# Editing a minibinder against a Taibaiella DUF6265 family protein

The target is a DUF6265 family protein from Taibaiella.

Target sequence: MKRQLTLCSGIAALLLCSSWLPGKPDPMAKVSWLTGTWESKTSRGSLFEEWLRLNDSTLAGRSYVLHGKDTMVLETIRLCREDREWYYIPVVKDQNEGKPVKFRMINTEGEALVFENPEHDFPQVITYRKTGKDALIAEISGKAKGNARKETFPMKRIAGN

Starting binder sequence: MSLEEADVEKILKNPAFAMQLFEYYLKDDEELREKAFKLYNEKKLKIPKKELIDILEDNDKEKFKKFIKNLIKKIQ

Predicted starting complex, target first:
């Protein structure tokens, strides 16, 4: 029968069989859309953010600017899954004192990734909002010295390497 | 989902990603982590891509630690 096996030329049948069984969930499914290289154009030049998969529980990120042929990395980031929770862990270049700052993903509906650390000075919230296949808005927000503050970075996916 | 050599090559060619690899897998051994990153920056730590793929797919920190220790031993 065609729909069970058939035509199988074996590739089609094997794929269909795999598709019909409940597969194991992709542990990275919630965050995998973030992979690639993203550009936010500013009046001072472009800000870039690049994400790649390190393993089945971690995306590794970096933000950078370009100076001619040179790349200047501003911070590195890990997006890690631990004990069924996601954590956003940025490291800013040249900070002597800091232990890493860790933001926990809060439950969100839809296509945003929202990470919070209420104990941090600023930001307390980091958001990546998918606005299209090749578009996102990154945002940092919270209170700085009692005043609400928000910084928004519209980004477009570009070709990577 | 499996990693390919091109994915691992991007990690190893880029110090920002290589640093995160060492920080993730060698978190509990600062001395080994610092030594591995130093040798990596000096271009002395040659990490075989195929073996690294297997380790990353297993996501086993002890296996990675042993792998790095063995690579460093070959340099000496």
């Amino acid at each position: 029968m065609k729909r069970q096996l058939t035509l199988c030329s074996g590739i089609a049948a094997l794929l269909l069989c795999s598709s019909w069984l409940p597969g194991k969930p992709d542990p990275m499914a919630k965050v995998s859309w973030l992979t690639g290289t993203w550009e936010s154009k500013t009046s001072r030049g472009s800000l870039f953010e690049e994400w790649l998969r390190l393993n089945d529980s971690t995306l590794a990120g970096r933000s950078y600017v370009l100076h001619g042929k040179d790349t200047m990395v501003l911070e590195t980031i890990r997006l890690c899954r631990e004990d069924r929770e996601w954590y956003y862990i940025p490291v800013v270049k040249d900070q002597n004192e800091g232990k890493p700052v860790k933001f926990r993903m809060i439950n969100t509906e839809g296509e945003a990734l929202v990470f919070e650390n209420p104990e941090h000075d600023f930001p307390q919230v980091i958001t990546y909002r998918k606005t299209g296949k090749d578009a996102l808005i990154a945002e940092i927000s919270g209170k700085a010295k009692g005043n609400a503050r928000k910084e928004t970075f519209p980004m477009k996916r570009i070709a990577g390497n | 989902m499996s990693l390919e050599e091109a994915d691992v090559e991007k990690i190893l060619k880029n110090p920002a990603f290589a640093m995160q690899l060492f920080e993730y897998y060698l978190k509990d051994d600062e001395e080994l982590r610092e030594k591995a990153f130093k040798l990596y920056n000096e271009k002395k730590l040659k990490i075989p891509k195929k073996e690294l793929i297997d380790i990353l797919e297993d996501n086993d920190k002890e296996k990675f630690k042993k792998f790095i220790k063995n690579l460093i031993k070959k340099i000496q």

Nothing here comes from experimental measurement: structures and binding effects alike are computational predictions.

## I11D

Q: What happens when binder helix 1 takes the edit I11D?

A: Predicted binding is weaker, so the starting design remains the template, the best design so far. Binder I11 rests against target L52 and L54, whereas D11 only grazes target R53. The binder shifts, gaining some contacts but losing others, including the salt bridge from its K10 to target E50. A charged side chain probably suits these leucines poorly.

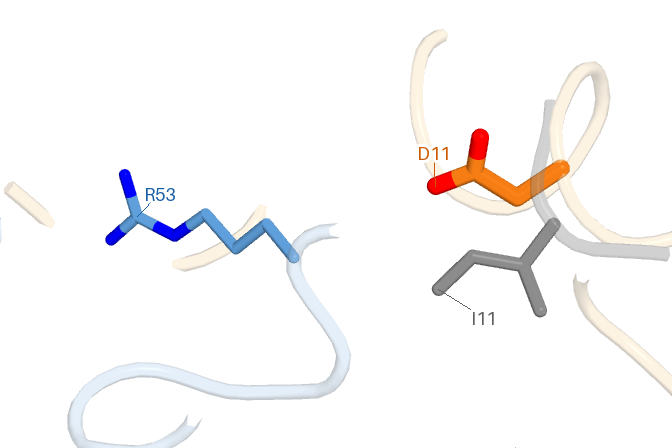
I11D near target R53, with the old binder laid onto the new pose, the old side chain gray, the new one orange and the target blue. In every panel, a dashed line is a polar contact in that particular model; a bond that most other predictions lack is treated as absent in the text.

## A16D

Q: How does A16D, in binder helix 2, compare with the template?

A: It ranks about the same and is not kept. Binder A16 touches target R62, and D16 adds a salt bridge to that arginine and a contact with target V73. The cost of drawing the charges out of water may offset their attraction.

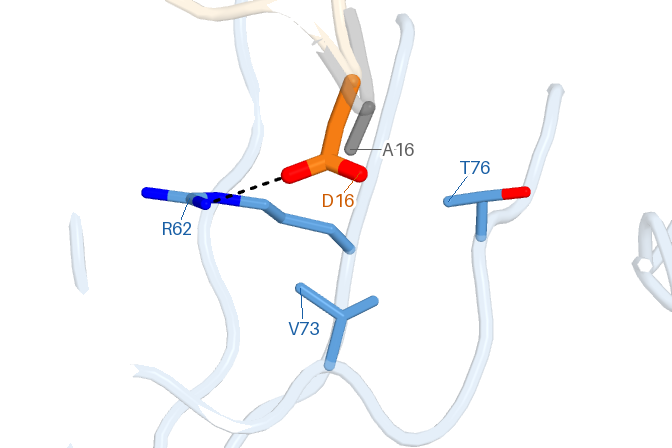
A16D beside target R62, V73 and T76.

## L21A

Q: L21A shortens a side chain in binder helix 2. What follows?

A: Computed binding goes up, and this variant becomes the template. Binder L21 lies against target L54, which A21 hardly reaches. Reduced contact does not explain the gain by itself, though a smaller residue may let neighboring side chains settle more comfortably.

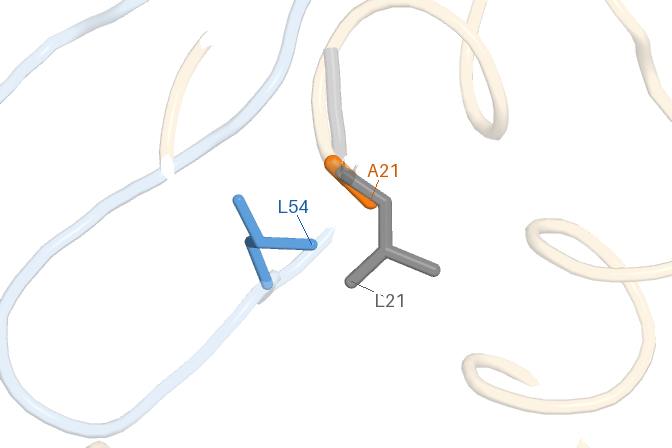
L21A next to target L54.

## M19K

Q: What does M19K, which puts a positive charge in binder helix 2, do?

A: Predicted affinity is essentially unchanged, and the template stays. Neither methionine nor lysine keeps a consistent contact with the target here, which probably explains the tolerance.

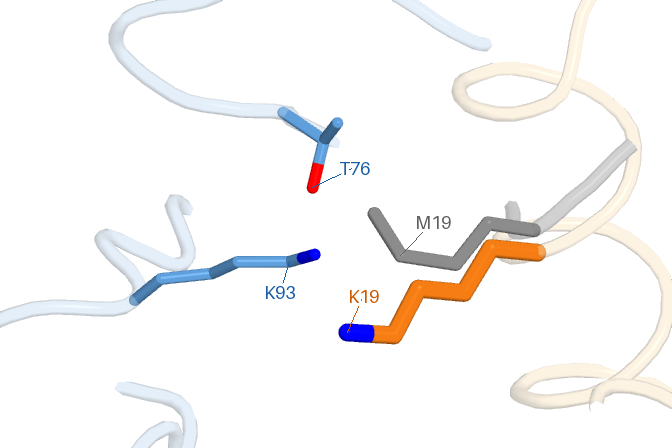
M19K with target T76 and K93.

## F17E

Q: F17E trades an aromatic ring in binder helix 2 for an acid. How does the variant fare?

A: It ranks far worse and is dropped. Binder F17 spreads across target E50, L52, A60, G61 and R62, all in strands. With E17, the binder cannot be placed reliably, so its new contacts are unknown. The ring probably covers a largely nonpolar surface where a charge is costly to bury.

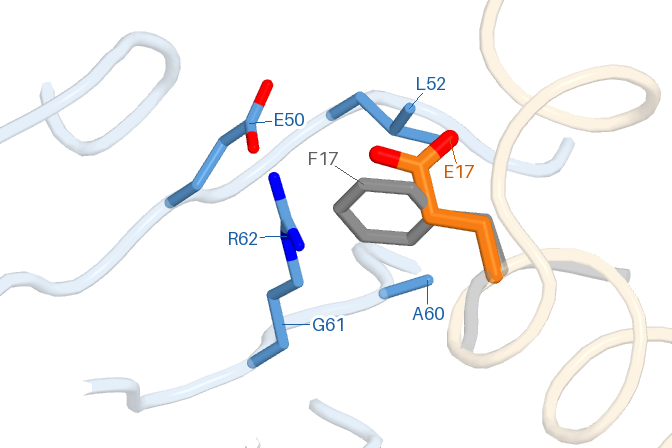
The F17E variant laid onto the template's pose, with target E50, L52, A60, G61 and R62.

## K66E

Q: What is the effect of K66E, a charge reversal in binder helix 5?

A: Computed binding holds level, and the edit is not adopted. Binder position 66 has no lasting contact with the target before or after, so its charge appears to matter little.

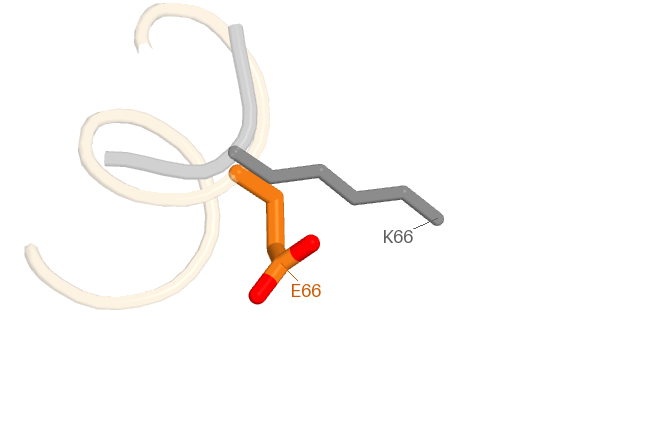
K66E, with no target residue close enough to draw.

## Q20F

Q: Where does Q20F, in binder helix 2, leave predicted affinity?

A: Far lower, so the template keeps Q20. That glutamine touches target A60, T76 and R78 and hydrogen-bonds to the backbone of target G61. The variant yields no dependable binding arrangement. A bulky, rigid ring may simply not fit this spot.

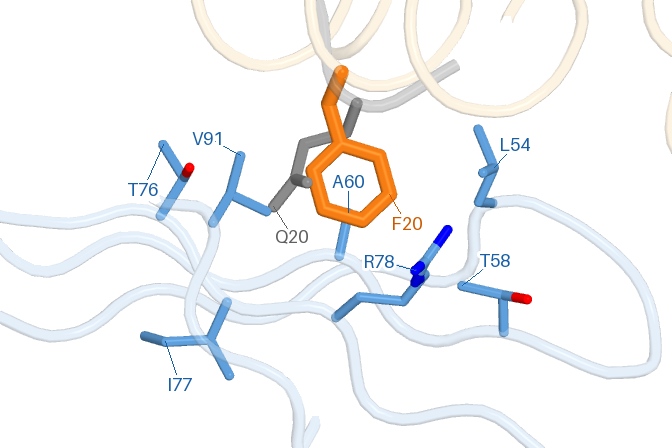
Q20F among target residues including A60, T76 and R78.

## L3F

Q: How does L3F, in the binder's N-terminal loop, rank?

A: It ranks worse and is set aside. Binder L3 leans on target R53, while F3 finds no stable partner on the target. Although aromatic rings can stack on arginine, leucine seems to fit better from this loop.

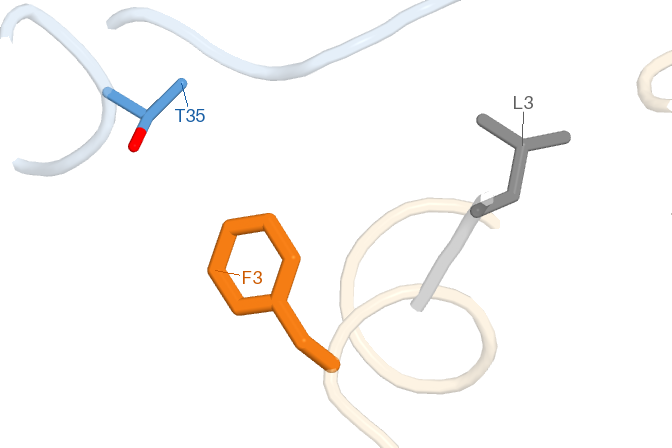
L3F with target T35, the old binder laid onto the new pose.

## M1I

Q: What comes of M1I, at the start of the same binder loop?

A: Predicted binding is about as strong as before, and the template stands. Binder M1 contacts target M28 and R53. I1 keeps the R53 contact and meets target D26 in place of M28, apparently an even trade.

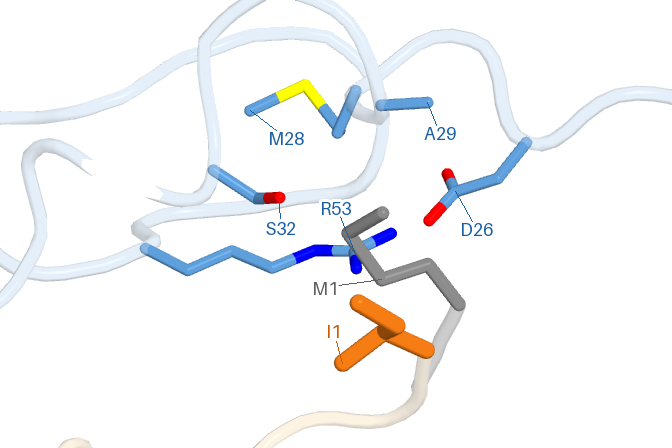
M1I near target residues including D26, M28 and R53.

## Q20E

Q: Q20E turns an amide in binder helix 2 into an acid. What is the result?

A: Computed binding goes down, and the edit is discarded. Binder E20 hydrogen-bonds to target T76, touches I77 and forms a salt bridge with R78, but lacks glutamine's contacts with target A60 and the G61 backbone. Binder E23 also loses its own salt bridge to R78. The new acid may therefore displace an existing partner while leaving A60 less well covered.

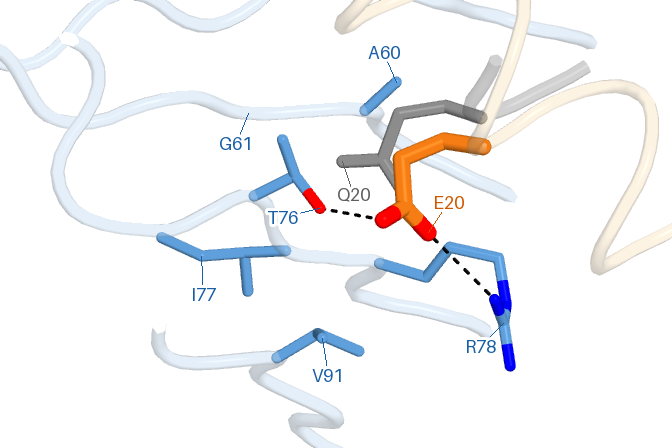
Q20E with target A60, G61, T76, I77, R78 and V91.

## M1L

Q: How does the binder respond to M1L in its N-terminal loop?

A: The ranking hardly moves, so M1 stays. Methionine's packing against target M28 and R53 gives way to a backbone hydrogen bond from binder L1 to R53. The particular side chain here seems to count for little.

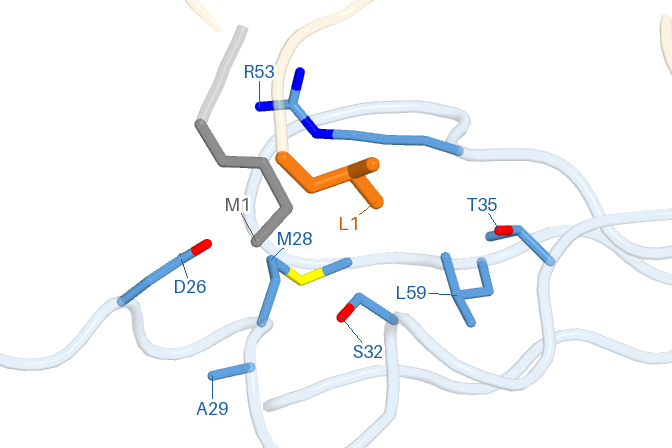
M1L amid target residues including D26, M28 and R53.

## D7I

Q: D7I replaces an acid in binder helix 1 with a nonpolar residue. What happens?

A: Predicted binding is far weaker, and D7 is retained. That aspartate only brushes target L52 and R53, yet with I7 the binder's position on the target becomes uncertain. The contacts do not explain so large a loss. Aspartate may help to shape the start of the helix.

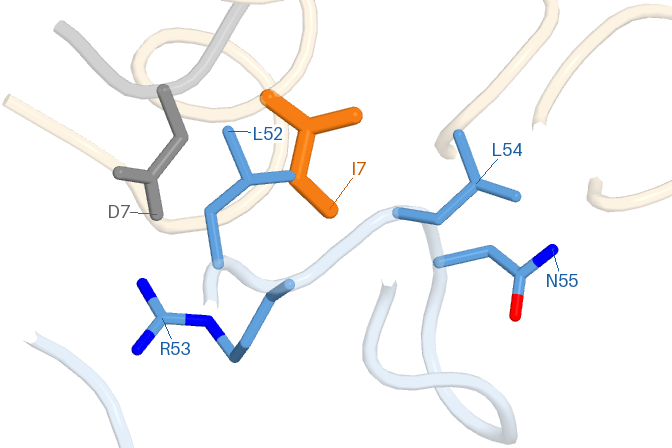
The D7I variant laid onto the template's pose, with target L52, R53, L54 and N55.

## N59Y

Q: What does N59Y, in a binder loop, do to the ranking?

A: The variant ranks far worse and is not carried forward. Binder N59 hydrogen-bonds to target N55, D56 and S57, whereas Y59 merely rests against N55 and D56. Binder Y24 and Y25 also lose their hydrogen bonds to target S57 and N55, and binder I11 leaves target L54. New contacts, such as binder N14 with target R62, evidently do not compensate. The large ring probably disrupts a closely fitted polar network.

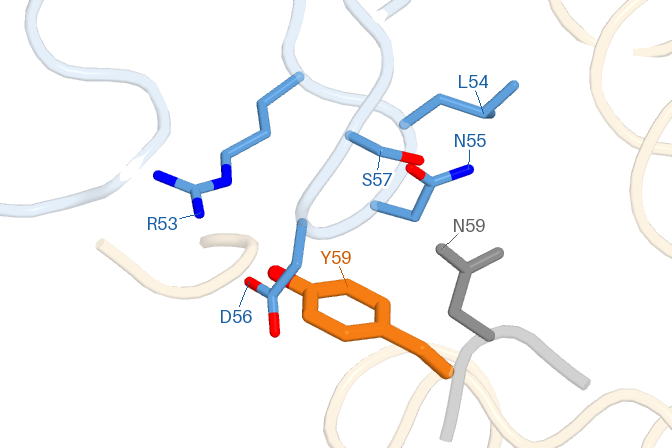
N59Y beside target R53, L54, N55, D56 and S57.

## F17K

Q: How does a positive charge fare in binder helix 2 with F17K?

A: Predicted affinity is far lower, leaving the template as it is. Binder F17 covers the patch around target L52, A60 and G61, and the K17 variant has no trustworthy modelled placement. Lysine could in principle pair with target E50, but the losses with both charges suggest that this site favors a nonpolar group.

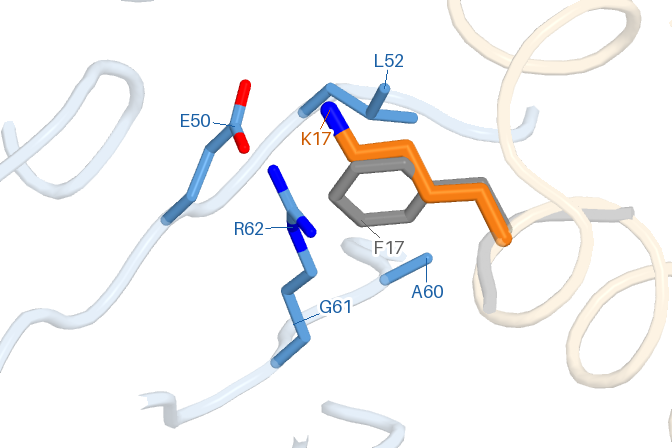
The F17K variant laid onto the template's pose, with target E50, L52, A60, G61 and R62.

## F17W

Q: F17W puts a larger aromatic ring at the same binder position. What is the outcome?

A: Computed binding goes down sharply, and F17 stays. W17 keeps most of phenylalanine's partners, gaining target W51 and losing R62. Elsewhere, binder I11 parts from target L54, and binder Y24 loses its hydrogen bond to target S57. Size seems to matter as well as chemistry, with the bigger ring perhaps unsettling the rest of the interface.

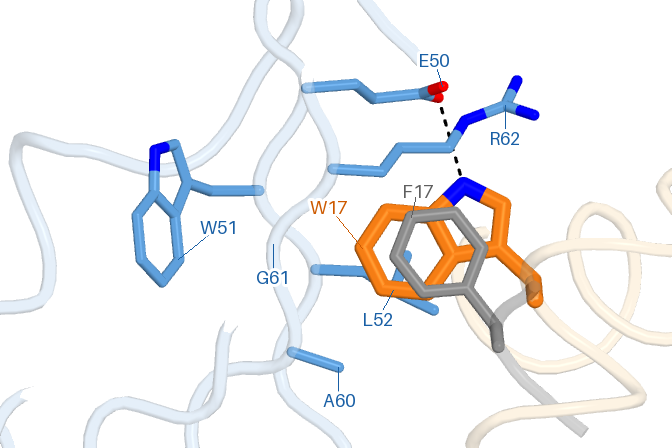
F17W against target E50, W51, L52, A60, G61 and R62.

## M1H

Q: What changes with M1H at the binder's N-terminus?

A: Predicted affinity stays much the same, and the edit is left out. Binder H1 only skims target R53, giving up methionine's packing against that residue and target M28. Together with M1I and M1L, this suggests that those contacts are dispensable.

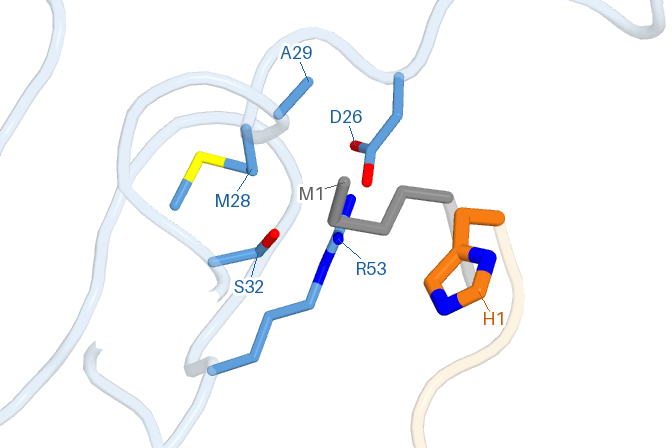
M1H with target D26, M28, A29, S32 and R53.

## Q20V

Q: Q20V places a small, branched side chain in binder helix 2. How does it compare?

A: Predicted binding is stronger, and the variant, which also carries L21A, becomes the template. Binder V20 keeps glutamine's contacts with target A60 and R78 but gives up T76 and the hydrogen bond to G61. Elsewhere, binder A16 reaches target V73, binder L56 meets target L54, and binder K27 forms a salt bridge with target E82. A compact, uncharged residue may allow a closer fit than glutamine, glutamate or phenylalanine does.

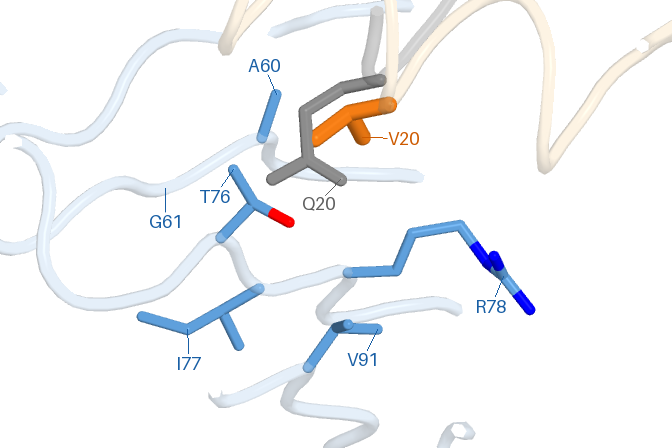
Q20V with target A60, G61, T76, I77, R78 and V91.

## Y25P

Q: What follows from Y25P in binder helix 2?

A: This variant ranks far worse and is rejected. Binder Y25 lies against target L54 and hydrogen-bonds to N55, while P25 has no persistent target contact. The binder moves, making new contacts such as its M19 with target V91, but its Y24 loses target L54 and S57. Proline both removes the tyrosine's interactions and may distort the helix, and this variant cannot separate the two effects.

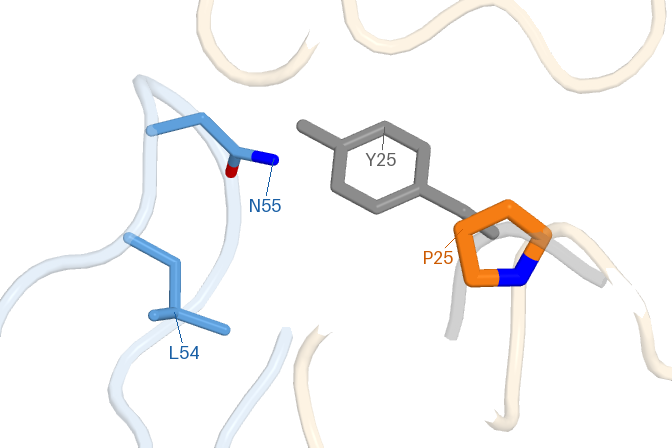
Y25P near target L54 and N55.

## The best design and what the predictions favor

The best design carries L21A and Q20V. It ranks far better than the starting design, and its interface is predicted with confidence.

Final binder sequence: MSLEEADVEKILKNPAFAMVAFEYYLKDDEELREKAFKLYNEKKLKIPKKELIDILEDNDKEKFKKFIKNLIKKIQ

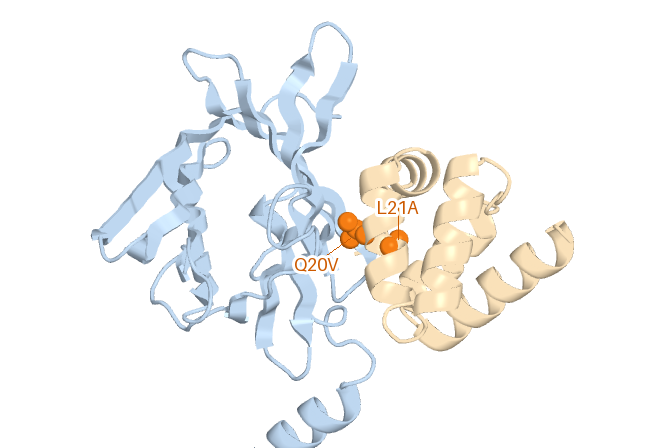
The whole final complex, with the target pale blue, the binder pale orange and the side chains changed by Q20V and L21A as orange spheres.

The predictions favor a binder that covers the target's strands around L52, L54, A60 and G61 with nonpolar side chains of suitable size. Binder F17 is central, outranking both charged replacements and the larger tryptophan by a wide margin, and binder I11 covers the two leucines. Smaller nonpolar residues are preferred nearby: valine at binder position 20 and alanine at 21.

Around this core, the favored design keeps hydrogen bonds from binder Y24, Y25 and N59 to target N55 and S57. Its K10, E23 and K27 form salt bridges with target E50, R78 and E82, respectively, although no variant tests these pairs alone. Binder L3 and D7 are also worth retaining, D7 for reasons its contacts leave unclear. The edits tried at binder positions 1, 16, 19 and 66 make little difference to computed binding.

On the binder, the predictions argue against an acid at 11 or 20, either charge at 17, isoleucine at 7, proline at 25, and bulkier aromatic replacements at 3, 17, 20 or 59.